Substitutions in an antibody against prophage pi2 protein 38

The target is prophage pi2 protein 38, or possibly one domain of it. The site spans its first helix, the following strand and neighboring loops, with contributions from another strand and a later helix.

Target sequence: MKLVEFAELLTETGLIIQYHSFKKGQAPNPPYVVYTAGRPVVQLGDNQQEFKVDTVIVELVTDKKELALEEKLENLLNQSKFFFEKEDETYIDSEELFVVTYSVYLY

Starting antibody Fv: VH: QVQLVQSGAEVKKPGSSVKVSCKASGYTSTNSNIHWVRQAPGQGLEWIGVINPEYGSTAYNQKFKGRATITADKSTSTAYMELSSLRSEDTAVYYCAREGPREDGYYIIFGVWGQGTLVTVSS VL: QIQLTQSPSSLSASVGDRVTITCSASSSVLSLYWYQQKPGKAPKAWIYKASNLESGVPSRFSGSGSGTDYTLTISSLQPEDFATYYCQQYFDMFLTFGGGTKVEIK

Folding the sequences together gives this model.
Amino acid sequence: MKLVEFAELLTETGLIIQYHSFKKGQAPNPPYVVYTAGRPVVQLGDNQQEFKVDTVIVELVTDKKELALEEKLENLLNQSKFFFEKEDETYIDSEELFVVTYSVYLY
Amino acid sequence: QVQLVQSGAEVKKPGSSVKVSCKASGYTSTNSNIHWVRQAPGQGLEWIGVINPEYGSTAYNQKFKGRATITADKSTSTAYMELSSLRSEDTAVYYCAREGPREDGYYIIFGVWGQGTLVTVSS
Amino acid sequence: QIQLTQSPSSLSASVGDRVTITCSASSSVLSLYWYQQKPGKAPKAWIYKASNLESGVPSRFSGSGSGTDYTLTISSLQPEDFATYYCQQYFDMFLTFGGGTKVEIK
């Protein structure tokens, strides 16, 4: 439920949205968004009960630095119920791609 | 009102290529993704691929990867789909279609379709 | 890749009958859509996000379902409803269509 609900939110960017990593040679031509299930995070509740929070790793993939796309995606996440953290940006030299990564928490 | 107008019917020999055009007219819709879908005679609908005309990004149905090429020319509001190494089973009506957005969100539904282009592949 | 199985592949019914068409996905989908296509014409968007009617679609049509199982229902079939109906899904940048259900009026 939560992952599917989150994926539907991502379609509002109007970008090509891809679940999971691509097999070699199957990636879309950028820009596009990749999302994958992240490692769940265990948190303690107010009464010290443990509970699991599912996460989604979101990657915005571009062939040049696209600040406007980053802002569009971040505004969408900010307007949602989902908490997120912006992670590092990576440049993949061999592919000439920028990858901006977000960790999203599906409470 | 957005309309998608496609190029005319074509008859091709096996082994050749075809390039179908899809021109958008009316309200400016060059930012919307354009999809290509085909329908062989008496058969169902089959998705070929998509282009985002604003950024040029593309994705393809794996069945057609290596044979299909989707491009767009923003200056003429026209998308193209080229299919190479044609076979008789490529005989179909080829449609272009435009996806979202909607009043209450963005959905991957094709609200505007071209009229279709019949491509016949025969020896 | 997600397969969509429509059932039945064809049916014949009388004006006024209640008609139900099913679309089953091999795994959960992001969104499920329905199209109406008449012979010689391009498909028309009919139902979006499983249950929302496109503008101009008569209220005798309805859609329902979630997860893997979806239906399109015509509460009282009319002569203009004869057509082929396709479901369509989106997941993982790939789109697939169901095989279609041809509705014929007796």
């Amino acid at each position: 439920m939560k992952l599917v609900e989150f994926a539907e939110l991502l379609t509002e960017t109007g970008l090509i949205i891809q679940y999971h990593s691509f097999k070699k040679g199957q990636a879309p031509n950028p820009p596009y968004v990749v999302y994958t299930a992240g490692r769940p995070v265990v948190q303690l509740g107010d009464n010290q009960q443990e509970f699991k929070v599912d996460t989604v790793i979101v990657e915005l993939v571009t062939d040049k630095k696209e600040l406007a796309l980053e802002e569009k995606l971040e505004n969408l996440l900010n307007q949602s119920k989902f908490f997120f953290e912006k992670e590092d940006e990576t440049y993949i030299d061999s592919e000439e791609l920028f990858v901006v990564t977000y960790s999203v928490y599906l409470y | 009102q957005v309309q998608l107008v496609q190029s005319g019917a074509e008859v091709k020999k096996p082994g050749s290529s075809v390039k179908v055009s899809c021109k958008a007219s009316g309200y400016t819709s060059t930012n919307s993704n354009i999809h290509w879908v085909r329908q062989a005679p008496g058969q169902g609908l089959e998705w070929i691929g998509v282009i985002n005309p604003e950024y040029g990004s593309t994705a393809y149905n794996q069945k057609f990867k290596g044979r299909a090429t989707i491009t767009a020319d923003k200056s003429t509001s026209t998308a193209y789909m080229e299919l190479s190494s044609l076979r008789s089973e490529d005989t179909a009506v080829y449609y272009c279609a435009r996806e979202g957005p909607r009043e209450d969100g963005y959905y991957i539904i094709f609200g505007v379709w071209g009229q279709g282009t019949l491509v016949t592949v025969s020896s | 890749q997600i397969q969509l199985t429509q059932s039945p592949s064809s049916l014949s019914a009388s004006v006024g009958d209640r008609v139900t068409i099913t679309c089953s996905a091999s795994s959960s989908v992001l969104s499920l859509y329905w199209y109406q296509q008449k012979p010689g014409k391009a498909p028309k968007a009919w139902i979006y996000k499983a249950s929302n009617l496109e503008s101009g679609v008569p209220s005798r049509f309805s859609g329902s379902g979630s997860g893997t199982d979806y239906t399109l229902t015509i509460s009282s079939l009319q002569p203009e409803d004869f057509a082929t109906y396709y479901c369509q899904q989106y997941f993982d940048m790939f789109l697939t269509f169901g095989g279609g259900t041809k509705v014929e009026i007796k």

All structures and binding effects here are computed predictions, not experimental measurements. Numbering is sequential along each chain, not an antibody scheme. Binder residues are marked heavy-chain or light-chain; all others are the target's. Each variant is compared with the baseline, the best design so far, and its substitutions carry forward only if it does better.

Q: In what direction, if any, do light-chain L30Y and M93V move binding?

A: Neither way; predicted binding stays put. In CDR-L1, tyrosine keeps leucine's packing against V4 and A7 and adds a hydrogen bond to Y35. In CDR-L3, the shorter valine retains I16 and the backbone bond to I17 but loses F22 and P28. Gain and loss may cancel, or both may be unimportant.

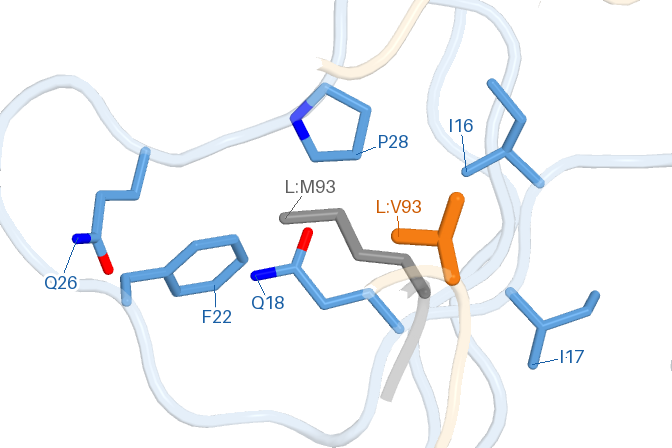
Light-chain M93V near I16, I17, F22 and P28, with the old side chain gray, the new one orange and target residues blue. The close-ups each come from a single predicted structure, whose polar contacts are dashed; the description keeps to bonds found in a majority of the models.

Q: Does heavy-chain S57T give the target a stronger partner?

A: No, the prediction is an equivalent one. In CDR-H2, threonine preserves serine's hydrogen bond to the P31 backbone, adds one to the N29 backbone, and shifts packing from P30 and P31 to I16, P28 and N29. Either small hydroxyl side chain seems to suit this loop.

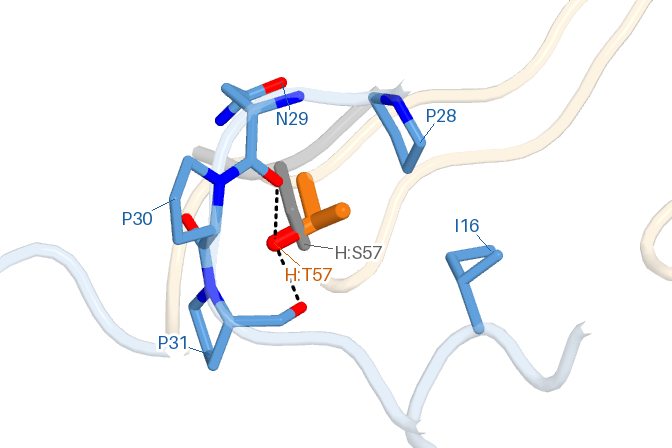
Heavy-chain S57T with I16 and P28 through P31.

Q: Would one expect heavy-chain N52S with light-chain D92T to bind less well than the baseline?

A: No, better binding is expected, and this becomes the baseline. Where asparagine only grazes G14, the smaller CDR-H2 serine hydrogen-bonds to its backbone. In CDR-L3, threonine trades aspartate's hydrogen bond and packing with Q18 for packing against Y19. Heavy-chain E54 gains a salt bridge to K72 and heavy-chain Y55 bonds to the T13 backbone, although light-chain Y90 loses its bond to I17. CDR-H2 may sit more snugly, but neither substitution can be credited alone.

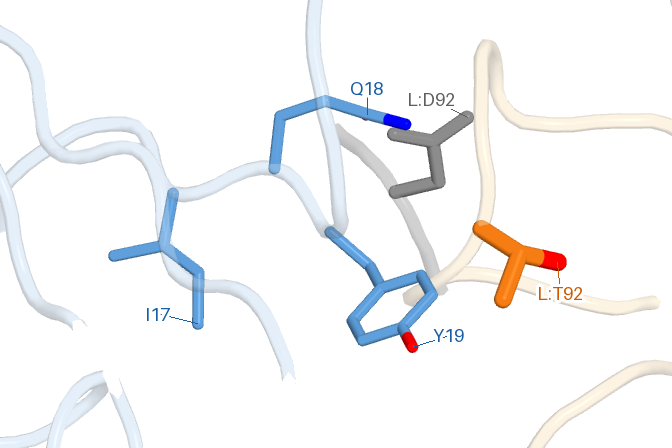
Light-chain D92T with I17, Q18 and Y19.

Q: With heavy-chain N33G and S57W, would the binder hold on more firmly?

A: No, far less firmly in the prediction, which yields no reliable pose. Glycine removes the CDR-H1 side chain that bonds to the G14 backbone, while tryptophan puts a large ring where serine fits against P30 and P31. A lost bond, crowding or both could be responsible.

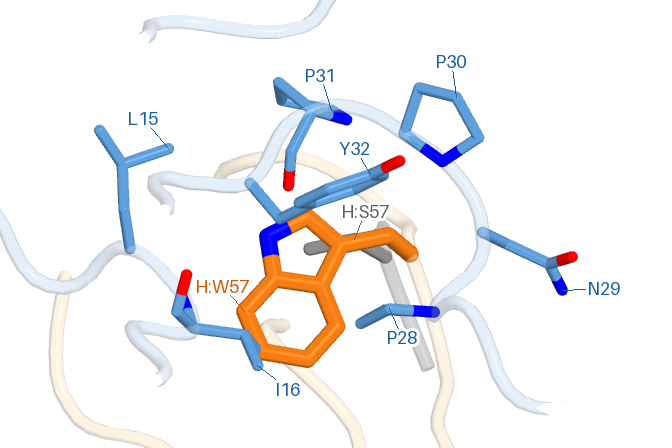
Heavy-chain S57W laid onto the baseline pose, near L15, I16 and P28 through Y32.

Q: Should I prioritize light-chain F94Y when choosing binders to make?

A: There is no particular reason to; computed binding is about unchanged. The CDR-L3 phenylalanine rests against Q26. Tyrosine hydrogen-bonds to that residue's backbone, contacts F22 and bonds through its own backbone to Q18. New hydrogen bonds may do little more than replace bonds to water.

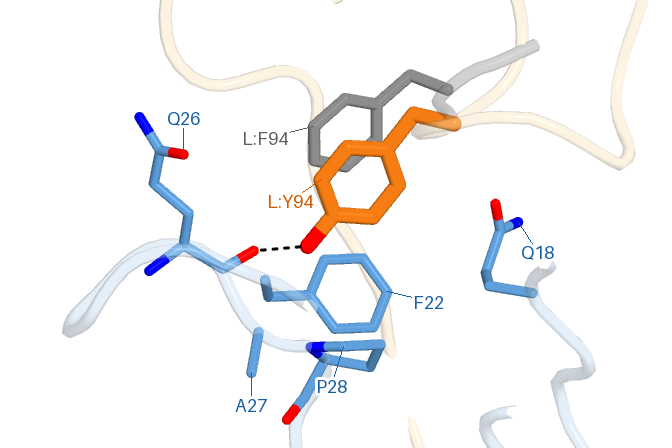
Light-chain F94Y with Q18, F22 and Q26.

Q: Does binding survive heavy-chain N33D and T58A intact?

A: No, it is predicted to weaken greatly. Aspartate loses asparagine's bond to the G14 backbone, plausibly because a carboxylate cannot donate a hydrogen bond to a carbonyl. In CDR-H2, alanine loses threonine's side-chain and backbone bonds to N29. The share of each substitution is unknown.

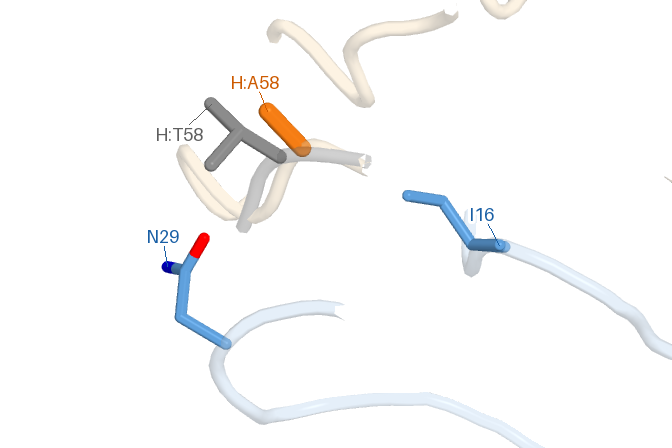
Heavy-chain T58A with I16 and N29.

Q: Which way, if any, does heavy-chain Y55S move binding?

A: Sharply downward, by prediction. This CDR-H2 tyrosine lies against G14, L15, P31 and L69 and hydrogen-bonds to K72 and the T13 backbone. With serine, no dependable pose emerges, probably because so small a side chain cannot cover this largely nonpolar patch.

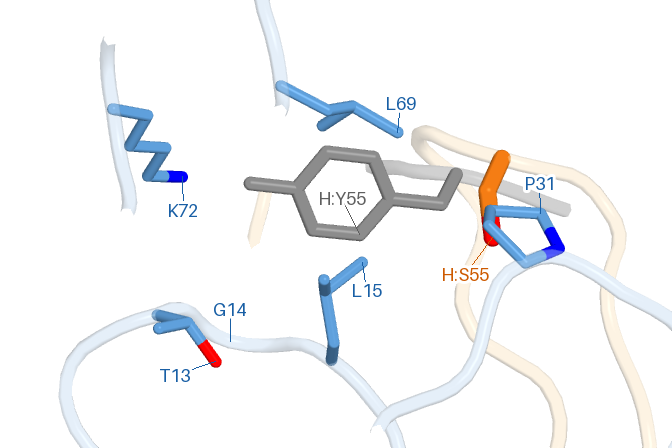
Heavy-chain Y55S with T13, G14, L15, P31, L69 and K72.

Q: Is the heavy-chain Y107F variant a stronger partner than the baseline?

A: No, it is modelled as a weaker one. Without its hydroxyl, the CDR-H3 ring contacts E8 instead of T11. Tyrosine may better suit this polar helix face, but no lost hydrogen bond is evident, so the contacts leave the decline unexplained.

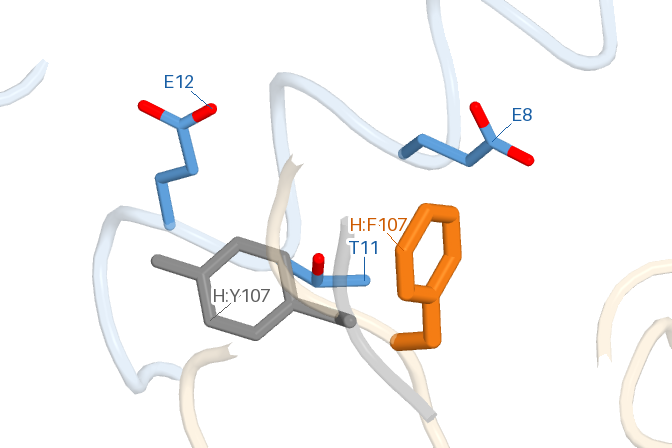
Heavy-chain Y107F with E8, T11 and E12.

Q: Would one anticipate poorer binding from light-chain F94P?

A: No, better binding is predicted, and the substitution joins the baseline. Proline gives up phenylalanine's contact with Q26 and makes no lasting contact itself. Elsewhere, heavy-chain I108 gains packing against E8, light-chain F91 against Y19 and light-chain M93 against I16. Proline restricts the backbone and may hold CDR-L3 in a shape that presents its neighbors better.

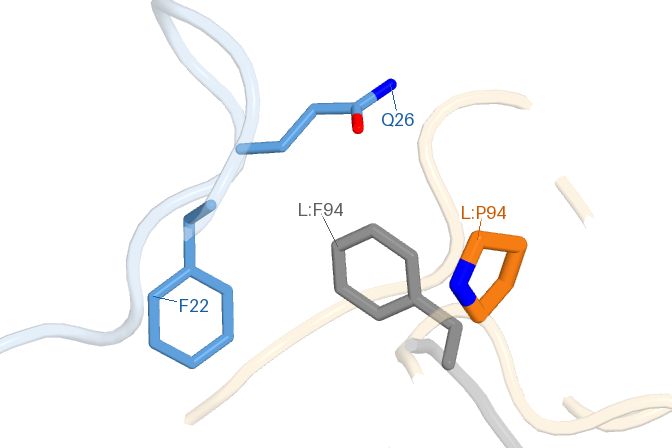
Light-chain F94P with F22 and Q26.

Q: Would heavy-chain N31T with light-chain F91V tighten the binder's grip?

A: No, the modelled grip is about as firm as before. The CDR-H1 substitution loses only glancing contacts with E12, G14 and K72. In CDR-L3, valine still lies against Y19, and its backbone bonds to Y19 instead of Q18. Light-chain L30 gains contact with Y19 and Y35, perhaps offsetting the missing ring.

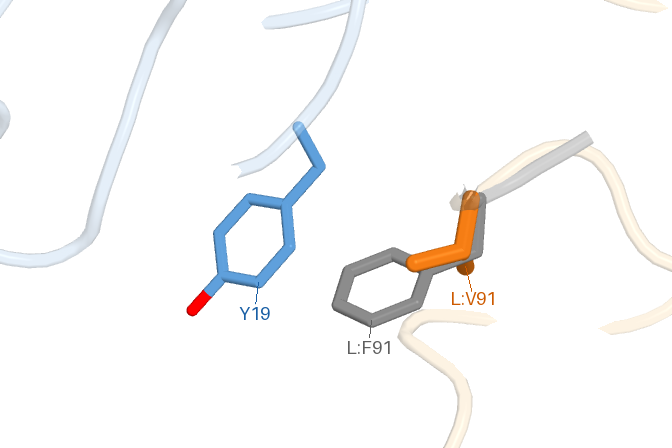
Light-chain F91V with Y19.

Q: Does heavy-chain P101E deserve priority?

A: Not particularly; predicted binding is much the same. Neither residue at this CDR-H3 position touches the target consistently, so the new charge apparently finds nothing there to attract or repel.

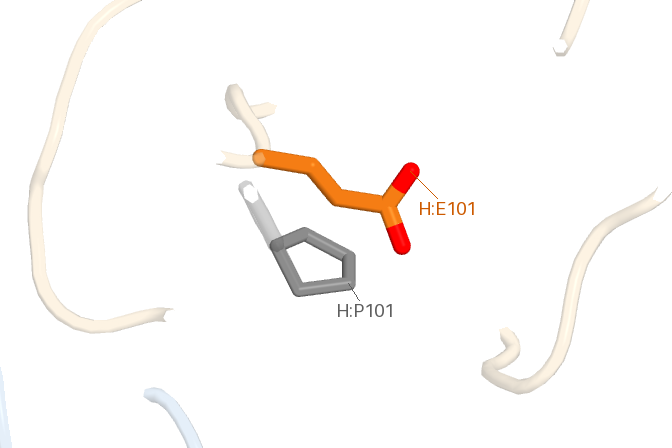
Heavy-chain P101E, with no target residue close enough to draw.

Q: Does binding withstand heavy-chain N31S?

A: Yes, it is computed to stay intact. Asparagine only skims E12, G14 and K72, and serine only skims G14. As with threonine earlier, this position seems too peripheral to matter much.

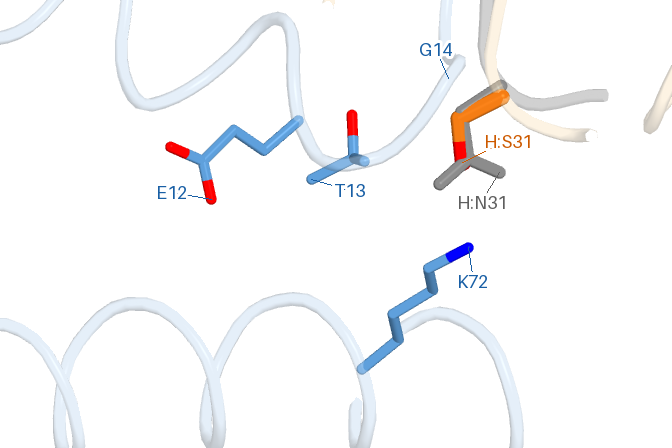
Heavy-chain N31S with E12, T13, G14 and K72.

Q: In what direction, if any, does light-chain Y90P shift binding?

A: Upward in the prediction, making this the baseline. The CDR-L3 tyrosine by now only brushes I17, and proline has no persistent contact. However, light-chain K49 in CDR-L2 gains a salt bridge to E5, and light-chain L30 settles against Y19 and Y35, while light-chain F91 and M93 lose packing with Y19 and Q18, respectively. The benefit is probably indirect, through a change in how the light chain sits.

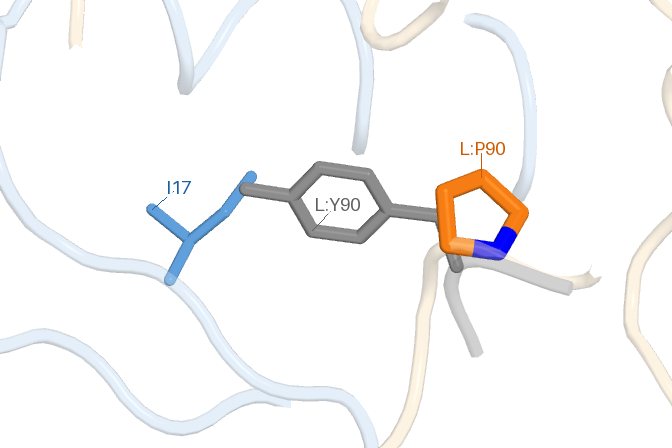
Light-chain Y90P with I17.

Q: Does heavy-chain Y55F offer the target a stronger partner?

A: No, an equivalent one is predicted. Phenylalanine forfeits the hydrogen bonds to T13 and K72 but still covers G14, L15, P31 and L69. Set beside the serine result, this suggests that the ring matters and the hydroxyl is dispensable.

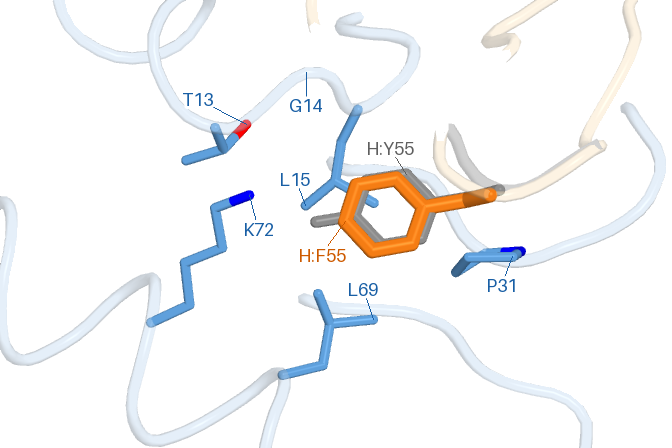
Heavy-chain Y55F with T13, G14, L15, P31, L69 and K72.

Q: Would one expect light-chain F91V alone to bind less well than the present baseline?

A: Yes, weaker binding is expected. Phenylalanine now reaches V4, a contact valine loses while keeping the backbone bond to Y19. The light-chain K49 salt bridge to E5 also goes, as do hydrogen bonds from light-chain T92 to Y19 and heavy-chain N33 to L15. Valine is tolerated in the earlier paired variant, so the ring's value may depend on the arrangement that follows light-chain Y90P.

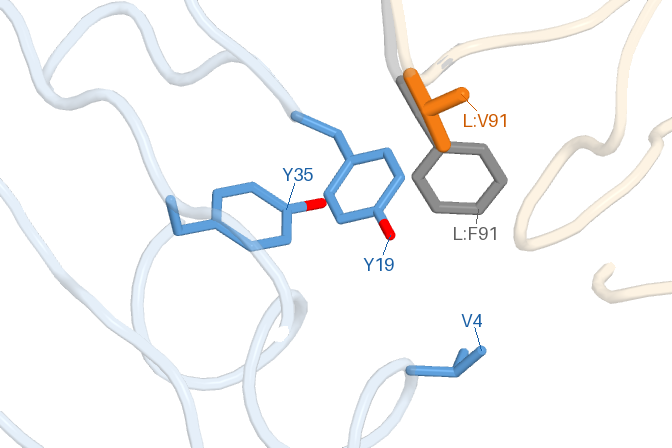
Light-chain F91V with V4, Y19 and Y35.

Q: Given heavy-chain S52L and Y55S, would the binder hold the target more firmly?

A: No, its predicted hold is far weaker. Leucine contacts L15 and I16 but lacks the bond to G14, and the serine replacing tyrosine is left with only a faint touch on G14. Heavy-chain N33, V50 and S57 also lose interactions. Since heavy-chain Y55S is very damaging alone in an earlier baseline, leucine's own effect is uncertain.

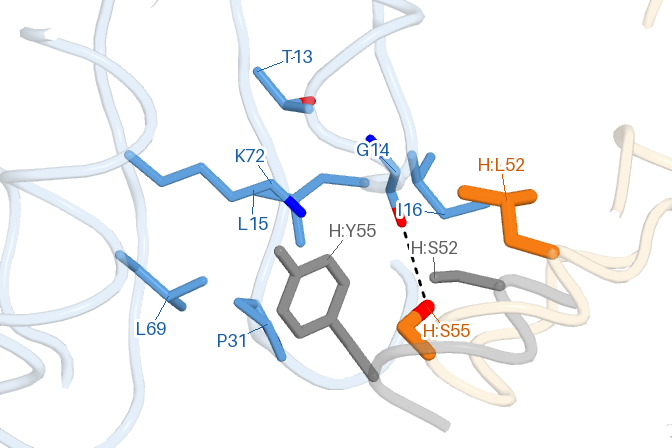
Heavy-chain S52L and Y55S with T13 through I16, P31, L69 and K72.

Q: Should heavy-chain Y106A move up my list of binders to make?

A: Nothing argues for it; expected binding is about the same. Although this CDR-H3 tyrosine lies against T11, E12 and G14 in the starting design, it now hardly reaches E8. Alanine makes no regular contact, but there seems little left to lose.

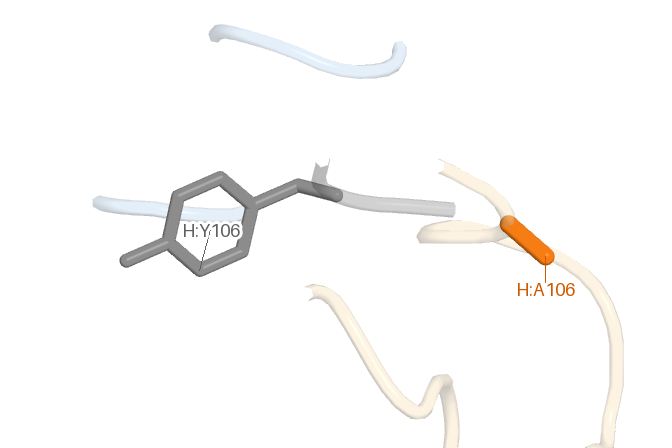
Heavy-chain Y106A, with the old binder laid onto the new pose and no target residue close enough to draw.

Q: Does binding come through light-chain M93A intact?

A: Yes, intact as modelled. Alanine loses methionine's packing against I16 and F22 but keeps the backbone hydrogen bond to Q18. Together with the earlier valine, this suggests that a long side chain adds little here.

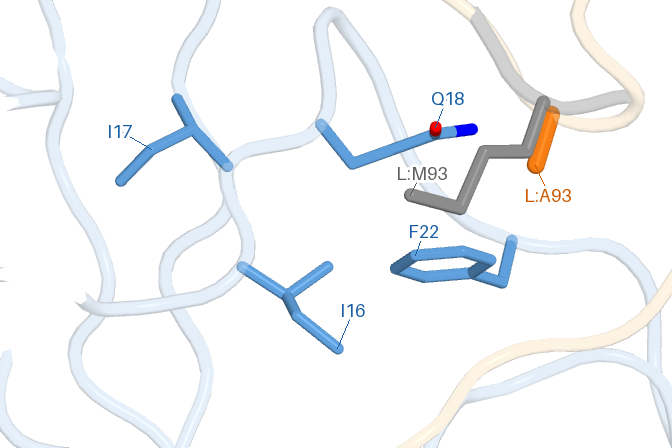
Light-chain M93A with I16, I17, Q18 and F22.

The best design overall carries heavy-chain N52S and light-chain Y90P, D92T and F94P. It is predicted to bind far better than the starting design, and its interface is modelled with confidence.

Final sequence: VH: QVQLVQSGAEVKKPGSSVKVSCKASGYTSTNSNIHWVRQAPGQGLEWIGVISPEYGSTAYNQKFKGRATITADKSTSTAYMELSSLRSEDTAVYYCAREGPREDGYYIIFGVWGQGTLVTVSS VL: QIQLTQSPSSLSASVGDRVTITCSASSSVLSLYWYQQKPGKAPKAWIYKASNLESGVPSRFSGSGSGTDYTLTISSLQPEDFATYYCQQPFTMPLTFGGGTKVEIK

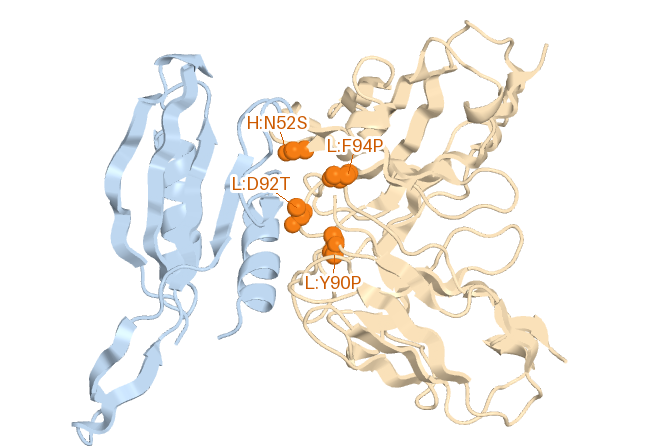
The whole final complex, with the target pale blue, the binder pale orange and side chains that differ from the start as orange spheres.

Against this target, the predictions favor an aromatic ring, tyrosine or phenylalanine, at heavy-chain 55 to cover G14, L15, P31 and L69. Around it they favor compact polar side chains that hydrogen-bond to the target's loops: heavy-chain N33, S52, S57 (or threonine) and T58, although most of that evidence comes from paired substitutions. Heavy-chain 107 does better as tyrosine than as phenylalanine. Heavy-chain E54 pairs with K72, and light-chain K49 with E5 and E8, but neither charge is tested directly.

In CDR-L3, the predictions favor prolines at light-chain 90 and 94, probably for loop shape, flanking a phenylalanine at light-chain 91 that reaches V4 and a threonine at light-chain 92 that bonds to the Y19 backbone. Heavy-chain 31, 101 and 106 and light-chain 93 tolerate the replacements tried. The predictions argue against removing the ring at heavy-chain 55, shrinking light-chain 91 once both prolines are present, and pairing the loss of heavy-chain N33 with either a bulky residue at heavy-chain 57 or alanine at heavy-chain 58.